# Reshaping a nanobody against a Pseudomonas acetyltransferase-domain protein

The target is an N-acetyltransferase domain-containing protein from Pseudomonas, and the binder is a nanobody. Every structure here is computed, and every outcome comes from comparing predicted interfaces rather than from measurement.

Target: MLALHTEQLYFRTMVESDWPLFLRLHSEPQTMQFVFGEIAEEQIRKGFDHRLPAWTPQSEHWLCLVVVDKASEQELGVSGFRILSPGHAEVGTLLLPEFQGKGFGTESRRAIIDYAAAIGLESLESTVTDGNIASCKVLEKCGFVFERRVPHAYQIGDQWFDDLIYQLRLT

Starting nanobody: QVQLQESGGGLVQAGGSLRLSCVASGRTFNLRRLVWFRQAPGKERKFVAAIYYKRTRYAESVKGRFTISRDNAKNTVHLQMNSLKPEDTAVYYCHSEYGGMMVDYWGKGTQVTVSS

A model of the two together, with the target as the first chain:
Amino acid sequence: MLALHTEQLYFRTMVESDWPLFLRLHSEPQTMQFVFGEIAEEQIRKGFDHRLPAWTPQSEHWLCLVVVDKASEQELGVSGFRILSPGHAEVGTLLLPEFQGKGFGTESRRAIIDYAAAIGLESLESTVTDGNIASCKVLEKCGFVFERRVPHAYQIGDQWFDDLIYQLRLT
Amino acid sequence: QVQLQESGGGLVQAGGSLRLSCVASGRTFNLRRLVWFRQAPGKERKFVAAIYYKRTRYAESVKGRFTISRDNAKNTVHLQMNSLKPEDTAVYYCHSEYGGMMVDYWGKGTQVTVSS
């Protein structure tokens, strides 16, 4: 049983009954604006299924934890990380639009950092689309340092976007 | 909509080679993570190889025999498979991850059969 919590939040592994939350997180226009445009529900379902198997440090899928507000018992989104190589992971967080901009992202990220350190990871990486100021601020508050820009990382319509890579050393 | 289409599978004798291709089409182009998985009949889907920006990773069972690469201008990822063994028999799936907990895309798969 995962025992990860903060002042306002607790975290639990994602299960089959979380499908409506996962679908919503990938269907909200505000959430998707910097990333991919519309995504077919079939593909969202495959992504959900890929994250359901029990996670270990040897897993190739995301550790995908549901972020829950203690006071209301509302599910706010998902947060976690994926192993990139031994000792090194990429972190990520998706929150429903109504819970963005309220400190939940920062609080959630700090908990994920603490867990990553506790299981012996040496560094964390996070990628943010250039122009996503709010995400950059969350990373900076959590001690991440800008490392590099990746030009033309992806395209939406005729528009190219850059990725900004942030790093955090745990050791 | 992003779509992934695999090709290049087929029947080959042990010791032979195949080159799989996965073409991405749609409005989105992503350099973050492209992955090959495989699934043998009755078994769970297993990781084969990944490319993340310029870094590559391989399952131990294929290291030294398989090479993953991509051509971002053509939205294409390749898996060069050399020294094939019967245990490499599987449906091979192309998988694109956009990172940050975001949705990933799966292709429909291409069959590779290695006869002894």

Residues are numbered sequentially along each chain, not by an antibody scheme.

The starting design uses all three binding loops. In CDR1, Arg32 and Arg33 form salt bridges with target Asp163 and Glu60. In CDR2, Tyr52 and Tyr53 lie against the target's strands, hydrogen bonding to its Glu125 and Asp163. CDR3 pairs Glu97 with target Arg82 and Asp104 with target Arg51, while framework residues lean on the helix carrying target His50.

Each variant is made from the best design so far, called the parent, and compared with it.

1. Is the Glu97Tyr variant predicted to bind better than the parent, worse, or the same? Result: about the same. This CDR3 glutamate hydrogen bonds to target Trp62 and pairs with target Arg82. Tyrosine gives up both bonds but rests against both residues, while the binder's Arg33 switches from target Glu60 to Glu90. That rearrangement may cover the loss. The parent stays.

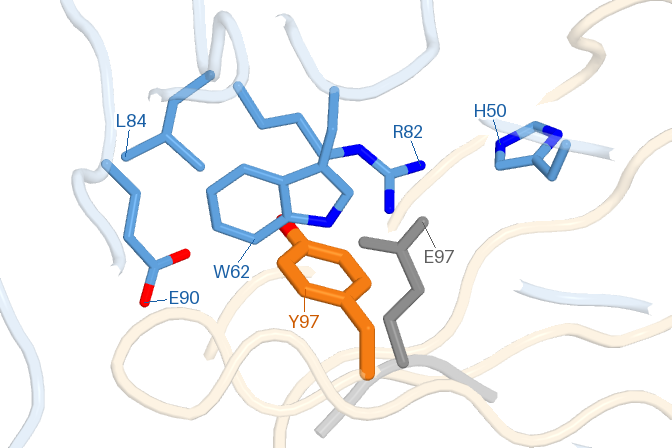
Glu97Tyr near target Trp62, Arg82 and Glu90, with the old side chain in gray, the new one in orange and target residues in blue. Only one of the repeated predictions is pictured each time, with dashes for its possible hydrogen bonds; only those that persist from model to model count as bonds in the text.

2. Would you expect Leu31Tyr, Tyr53Asp and Met101Tyr to destabilise the complex? Result: no, stability likely stays about the same. The pose shifts, and Tyr31 in CDR1 takes over the contacts with target Val150, Ile165 and Asp163 that position 53 gives up. Tyr101 in CDR3 leaves target Leu94 for Phe34, Val35, Thr129 and Asn132. Gains and losses appear to cancel, and the parent stays.

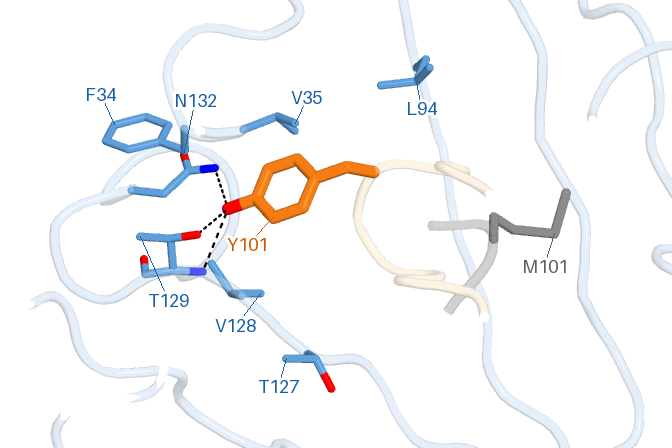
Met101Tyr near target Phe34, Val35, Thr129 and Asn132, with the old binder laid onto the new pose.

3. Do Gly100Ile, Asp104Trp and Tyr105Arg, all in CDR3, damage binding? Result: they do; predicted binding suffers. Ile100 finds target Trp62 and Val78, but the glycine's backbone bond to target Glu90 goes. Trp104 trades the salt bridge with target Arg51 for contact with Phe36, and Arg105 only grazes target Gln43, where tyrosine lay against it and Ile39. The new nonpolar contacts seem not to repay these losses. None is kept.

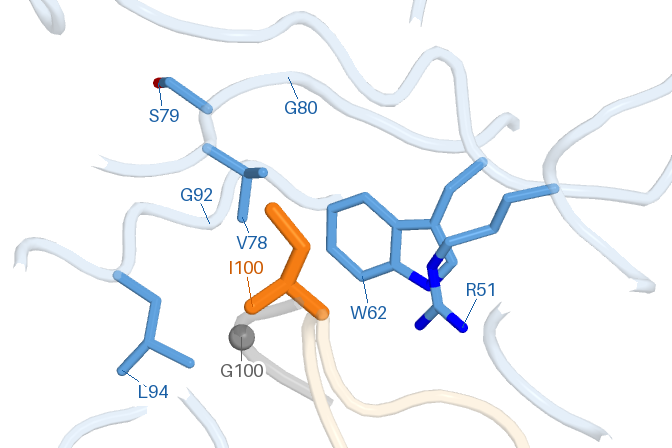
Gly100Ile among target Arg51, Trp62, Val78 and Gly92.

4. How do Arg33Thr, Tyr52Asp and Asp104Ala change affinity? Result: they probably lower it. Thr33 and Ala104 lose the salt bridges to target Glu60 and Arg51. Tyr52 covered target Leu84 and hydrogen bonded to Glu125, whereas aspartate puts a negative charge beside that glutamate. Repulsion is a plausible cost, though any of the changes could contribute. The parent stays.

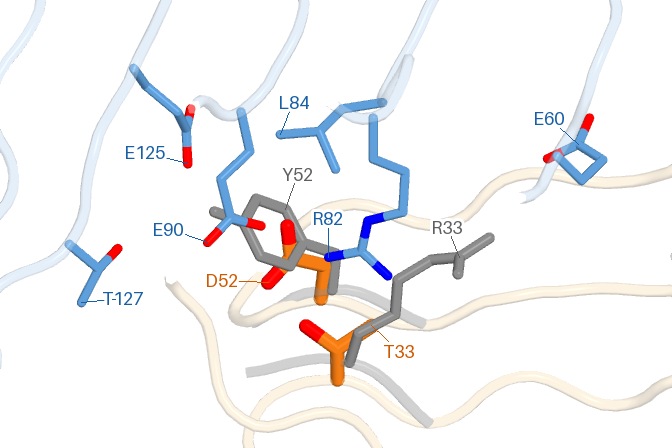
Tyr52Asp and Arg33Thr near target Glu60, Arg82, Leu84 and Glu125.

5. Would Arg33Lys, Tyr53Arg and Met101Val be expected to raise or lower binding? Result: raise it, most likely. In a shifted pose, Lys33 keeps the salt bridge to target Glu60 and adds a bond to the backbone of Ile83. Arg53 leaves target Val150, Ile165 and Asp163 to pair with Glu125 and Glu147, an acidic patch that should suit it despite nearby Arg148. Val101 holds target Leu94 and adds Val35 and a backbone bond to His26. The credit cannot be divided, and all three changes enter the new parent.

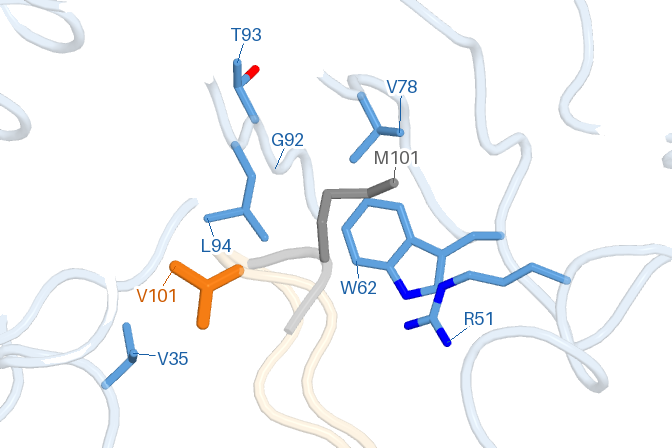
Met101Val near target Val35 and Leu94.

6. Is the variant with Arg32His, Lys33Trp and Glu97Val predicted to be better, worse, or the same? Result: much worse. His32 loses arginine's bonds to target Glu90 and Thr127. Trp33 and Val97 still touch the target, but the salt bridges from position 33 to target Glu60 and from 97 to target Arg51 and Arg82 vanish. Removing so much charge pairing at once may be the problem. The parent stays.

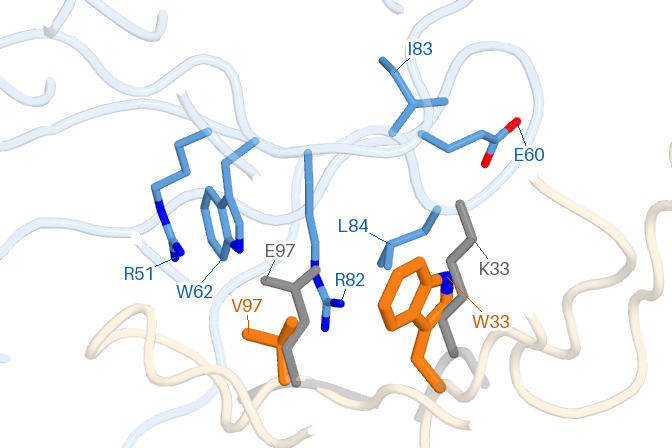
Lys33Trp and Glu97Val near target Arg51, Glu60, Trp62 and Arg82.

7. Would you expect Tyr52Lys, Arg57Phe and Tyr105Met to destabilise the complex? Result: yes, likely by a large margin. In CDR2, Tyr52 engaged target Leu84, His88 and Glu125, and Arg57 paired with target Glu60. Neither replacement finds a lasting partner. Met105 gains contact with target Phe36, but the pose shifts and CDR1 loses several holds, suggesting that CDR2 helps position the whole binder. None is kept.

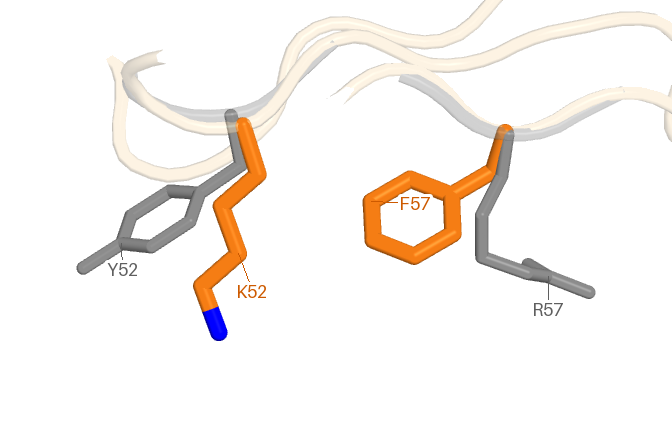
Tyr52Lys and Arg57Phe, with the old binder laid onto the new pose and no target residue close enough to draw.

8. Does Arg55Tyr damage binding? Result: it doesn't; predicted binding improves. This CDR2 arginine only brushes target Ser85. Tyrosine settles against both Ser85 and Pro86, where a target strand runs into a loop. Aromatic rings often sit well against proline, which may explain the gain. This single change is carried forward.

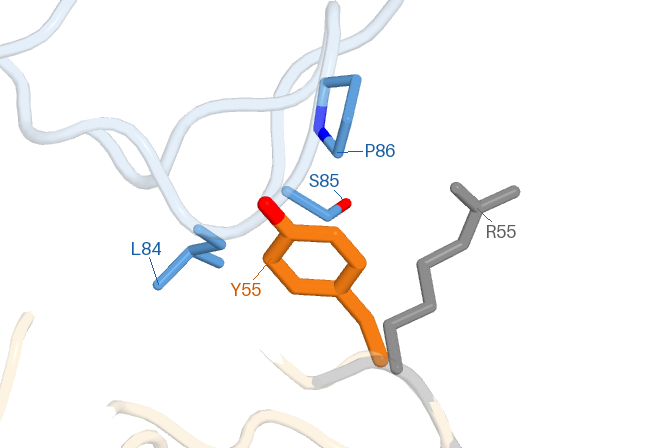
Arg55Tyr beside target Leu84, Ser85 and Pro86.

9. How do Arg27Asn, Lys33Ile and Val35Tyr, all in CDR1, change affinity? Result: they probably leave it unchanged. Asn27 loses arginine's contacts with target Phe36, Tyr154 and Asp163, and Ile33 retains only target Leu84. Possibly in compensation, the binder's larger Tyr35 reaches target Glu60 and Arg82, and its Arg57 bonds to the backbone of target Ile83 and Leu84. The parent stays.

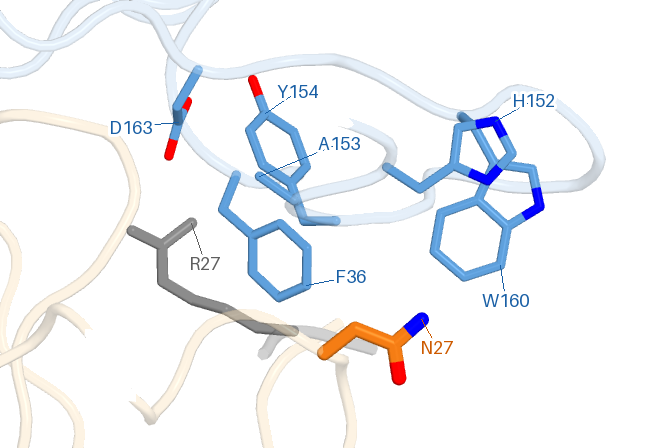
Arg27Asn near target Phe36, Ala153, Tyr154 and Asp163.

10. Would Lys33Leu be expected to raise or lower binding? Result: neither, most likely. Leucine stays against target Arg82 and Leu84 but cannot bond to Glu60 or the Ile83 backbone. The binder's Arg57 again picks up that stretch of backbone, so a neighbour may be filling in. Lys33 stays, although its charge looks dispensable.

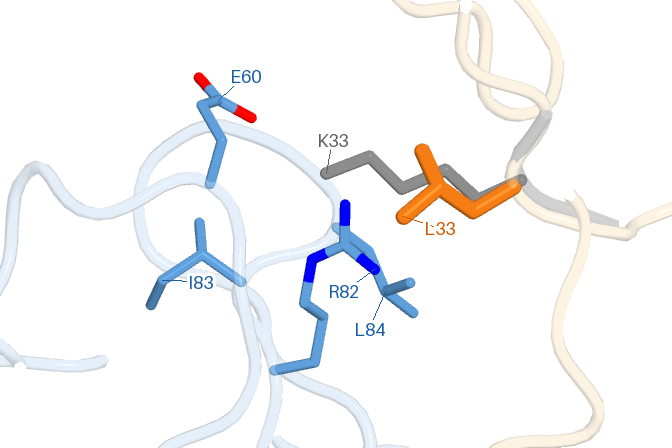
Lys33Leu near target Glu60, Arg82, Ile83 and Leu84.

11. Is the variant with Gly26Asp, His95Phe and Gly100Val predicted to be better, worse, or the same? Result: much worse. Asp26 in CDR1 loses the backbone bond to target Gln155, and neighbouring Arg27 lets go of target Phe36, Tyr154 and Asp163. Phe95 gains contact with target His50. Gly100 skimmed the target's strands around Gly92, whereas valine touches target Val35 instead, perhaps because a branched side chain fits poorly against those strands. The parent stays.

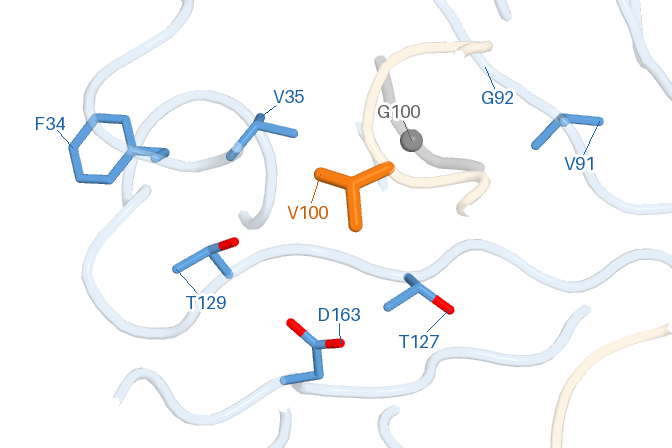
Gly100Val near target Val35, Val91, Gly92 and Thr127.

12. Would you expect Arg27Lys to destabilise the complex? Result: no, stability likely stays about the same. Lysine keeps the charge but loses the salt bridge to target Asp163 and the contact with Phe36, and only skims Tyr154. The binder's Tyr98 gains contact with target Tyr154 and Asp163, which may make up the difference. The parent stays.

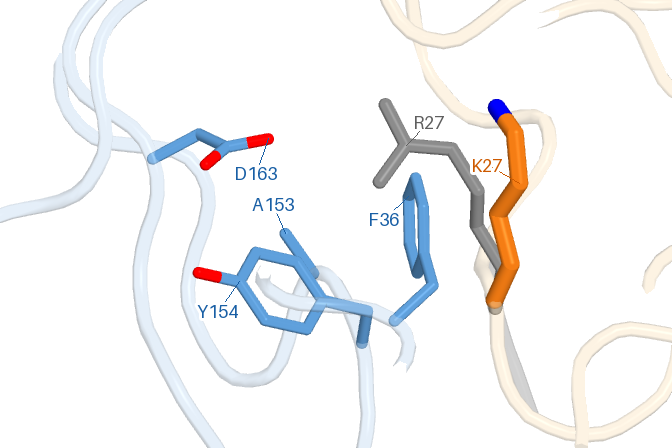
Arg27Lys near target Phe36, Tyr154 and Asp163.

13. Do Gly26Arg, Arg27Ser and Tyr55Trp damage binding? Result: they don't; predicted binding holds steady. Arg26 preserves the backbone bond to target Gln155 and adds bonds to Gln155 and Gly157. Ser27 loses target Asp163 but bonds to the backbone of target Ala153. Trp55 covers target Ser85 and Pro86 as tyrosine did, plus Leu84. The added contacts bring no net gain, so the parent stays.

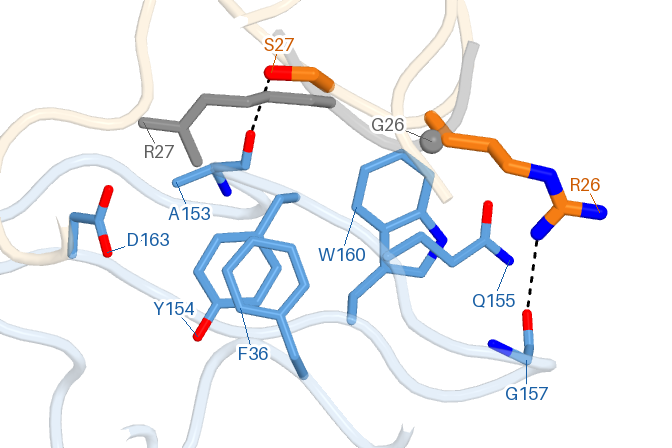
Gly26Arg and Arg27Ser near target Ala153, Tyr154, Gln155 and Gly157.

14. How does Arg57Gln change affinity? Result: it probably leaves it unchanged. Arginine pairs with target Glu60 and bonds to the backbone of Gln58 in the same loop. Glutamine keeps just a hydrogen bond to Glu60, suggesting that a neutral polar partner is enough. Arg57 stays.

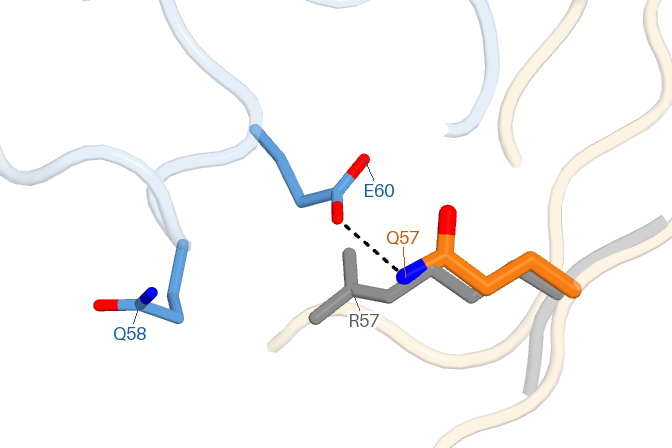
Arg57Gln beside target Gln58 and Glu60.

15. Would Arg57Lys be expected to raise or lower binding? Result: neither, most likely. Lysine preserves the salt bridge with target Glu60 and drops the bond to target Gln58, which therefore seems to matter little. The parent stays.

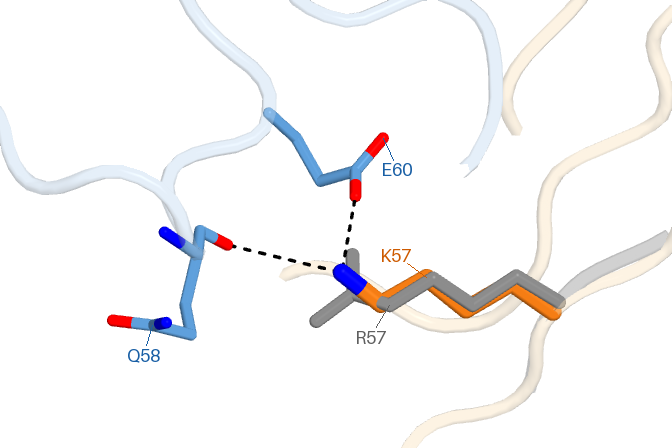
Arg57Lys beside target Gln58 and Glu60.

16. Is the variant with Arg27Trp, Phe29Leu and Leu31Phe, all in CDR1, predicted to be better, worse, or the same? Result: better. Trp27 lies against target Tyr154, giving up Phe36 and Asp163, although the binder's Arg32 now pairs with that aspartate. Phe31 adds target Val150 to leucine's contacts with Arg148 and Ile165. Position 29 has no lasting contact before or after. Better coverage of nonpolar surface is a plausible reason, but no change is tested alone. All three are carried forward.

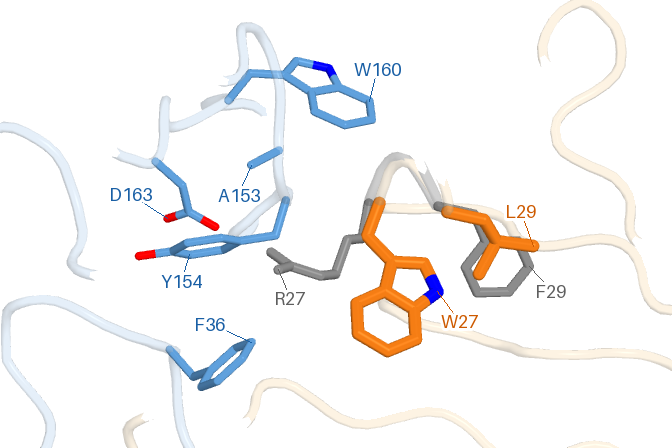
Arg27Trp and Phe29Leu near target Phe36, Tyr154 and Asp163.

17. Would you expect Gly26Ser, Arg32Ser and Glu97Ala to destabilise the complex? Result: no, stability likely stays about the same. Ser26 keeps the backbone bond to target Gln155, but Ser32 loses target Ala153 and Asp163. Ala97 still touches target Trp62 and Arg82, bonding to the latter through its backbone, yet forfeits the salt bridges to Arg51 and Arg82. The contacts do not readily explain why this costs so little. The parent stays.

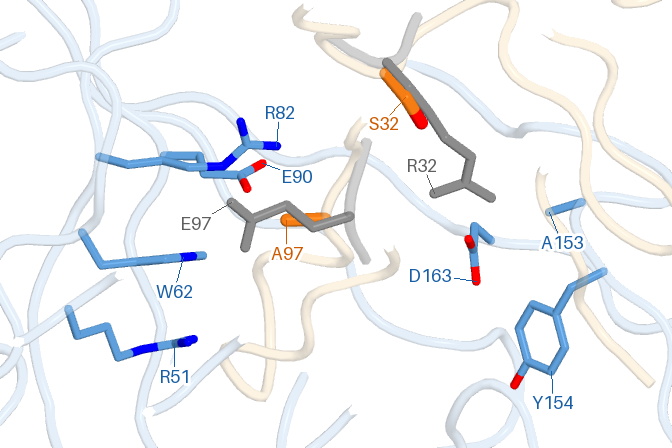
Glu97Ala and Arg32Ser near target Arg51, Trp62, Arg82 and Asp163.

The best design is variant 16, which carries Arg27Trp, Phe29Leu, Leu31Phe, Arg33Lys, Tyr53Arg, Arg55Tyr and Met101Val. Its interface is modelled with confidence, and it is predicted to bind far better than the starting design.

Final nanobody: QVQLQESGGGLVQAGGSLRLSCVASGWTLNFRKLVWFRQAPGKERKFVAAIYRKYTRYAESVKGRFTISRDNAKNTVHLQMNSLKPEDTAVYYCHSEYGGVMVDYWGKGTQVTVSS

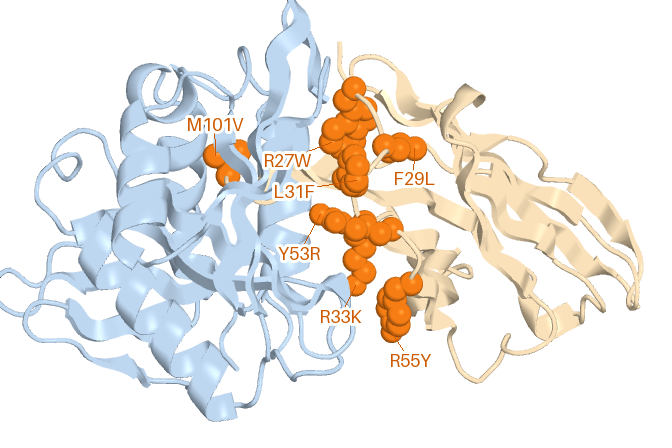
The whole final complex, with the target in pale blue, the binder in pale orange and side chains that differ from the start as orange spheres.

So what does this target want? The predictions favor aromatic side chains around the interface: at binder position 55 against target Ser85 and Pro86, at 27 against target Tyr154, and at 31 against target Val150 and Ile165. They also favor arginine at 53 facing target Glu125 and Glu147, and valine at 101 against target Val35 and Leu94. Only Tyr55 shows its benefit in isolation.

The predictions also favor keeping Tyr52 against target Leu84, His88 and Glu125, Gly100 near the target's strands, Asp104 paired with target Arg51, and Tyr105 beside target Gln43. Every variant replacing one of these does worse, though always with other changes present. The backbone bond from binder position 26 to target Gln155 survives with glycine, serine or arginine.

Individual salt bridges look more negotiable: position 33 tolerates leucine, 57 glutamine or lysine, and 97 tyrosine. What the models suggest avoiding is a charged residue at 52, a branched one at 100, and stripping charge from positions 32, 33 and 97 all at once.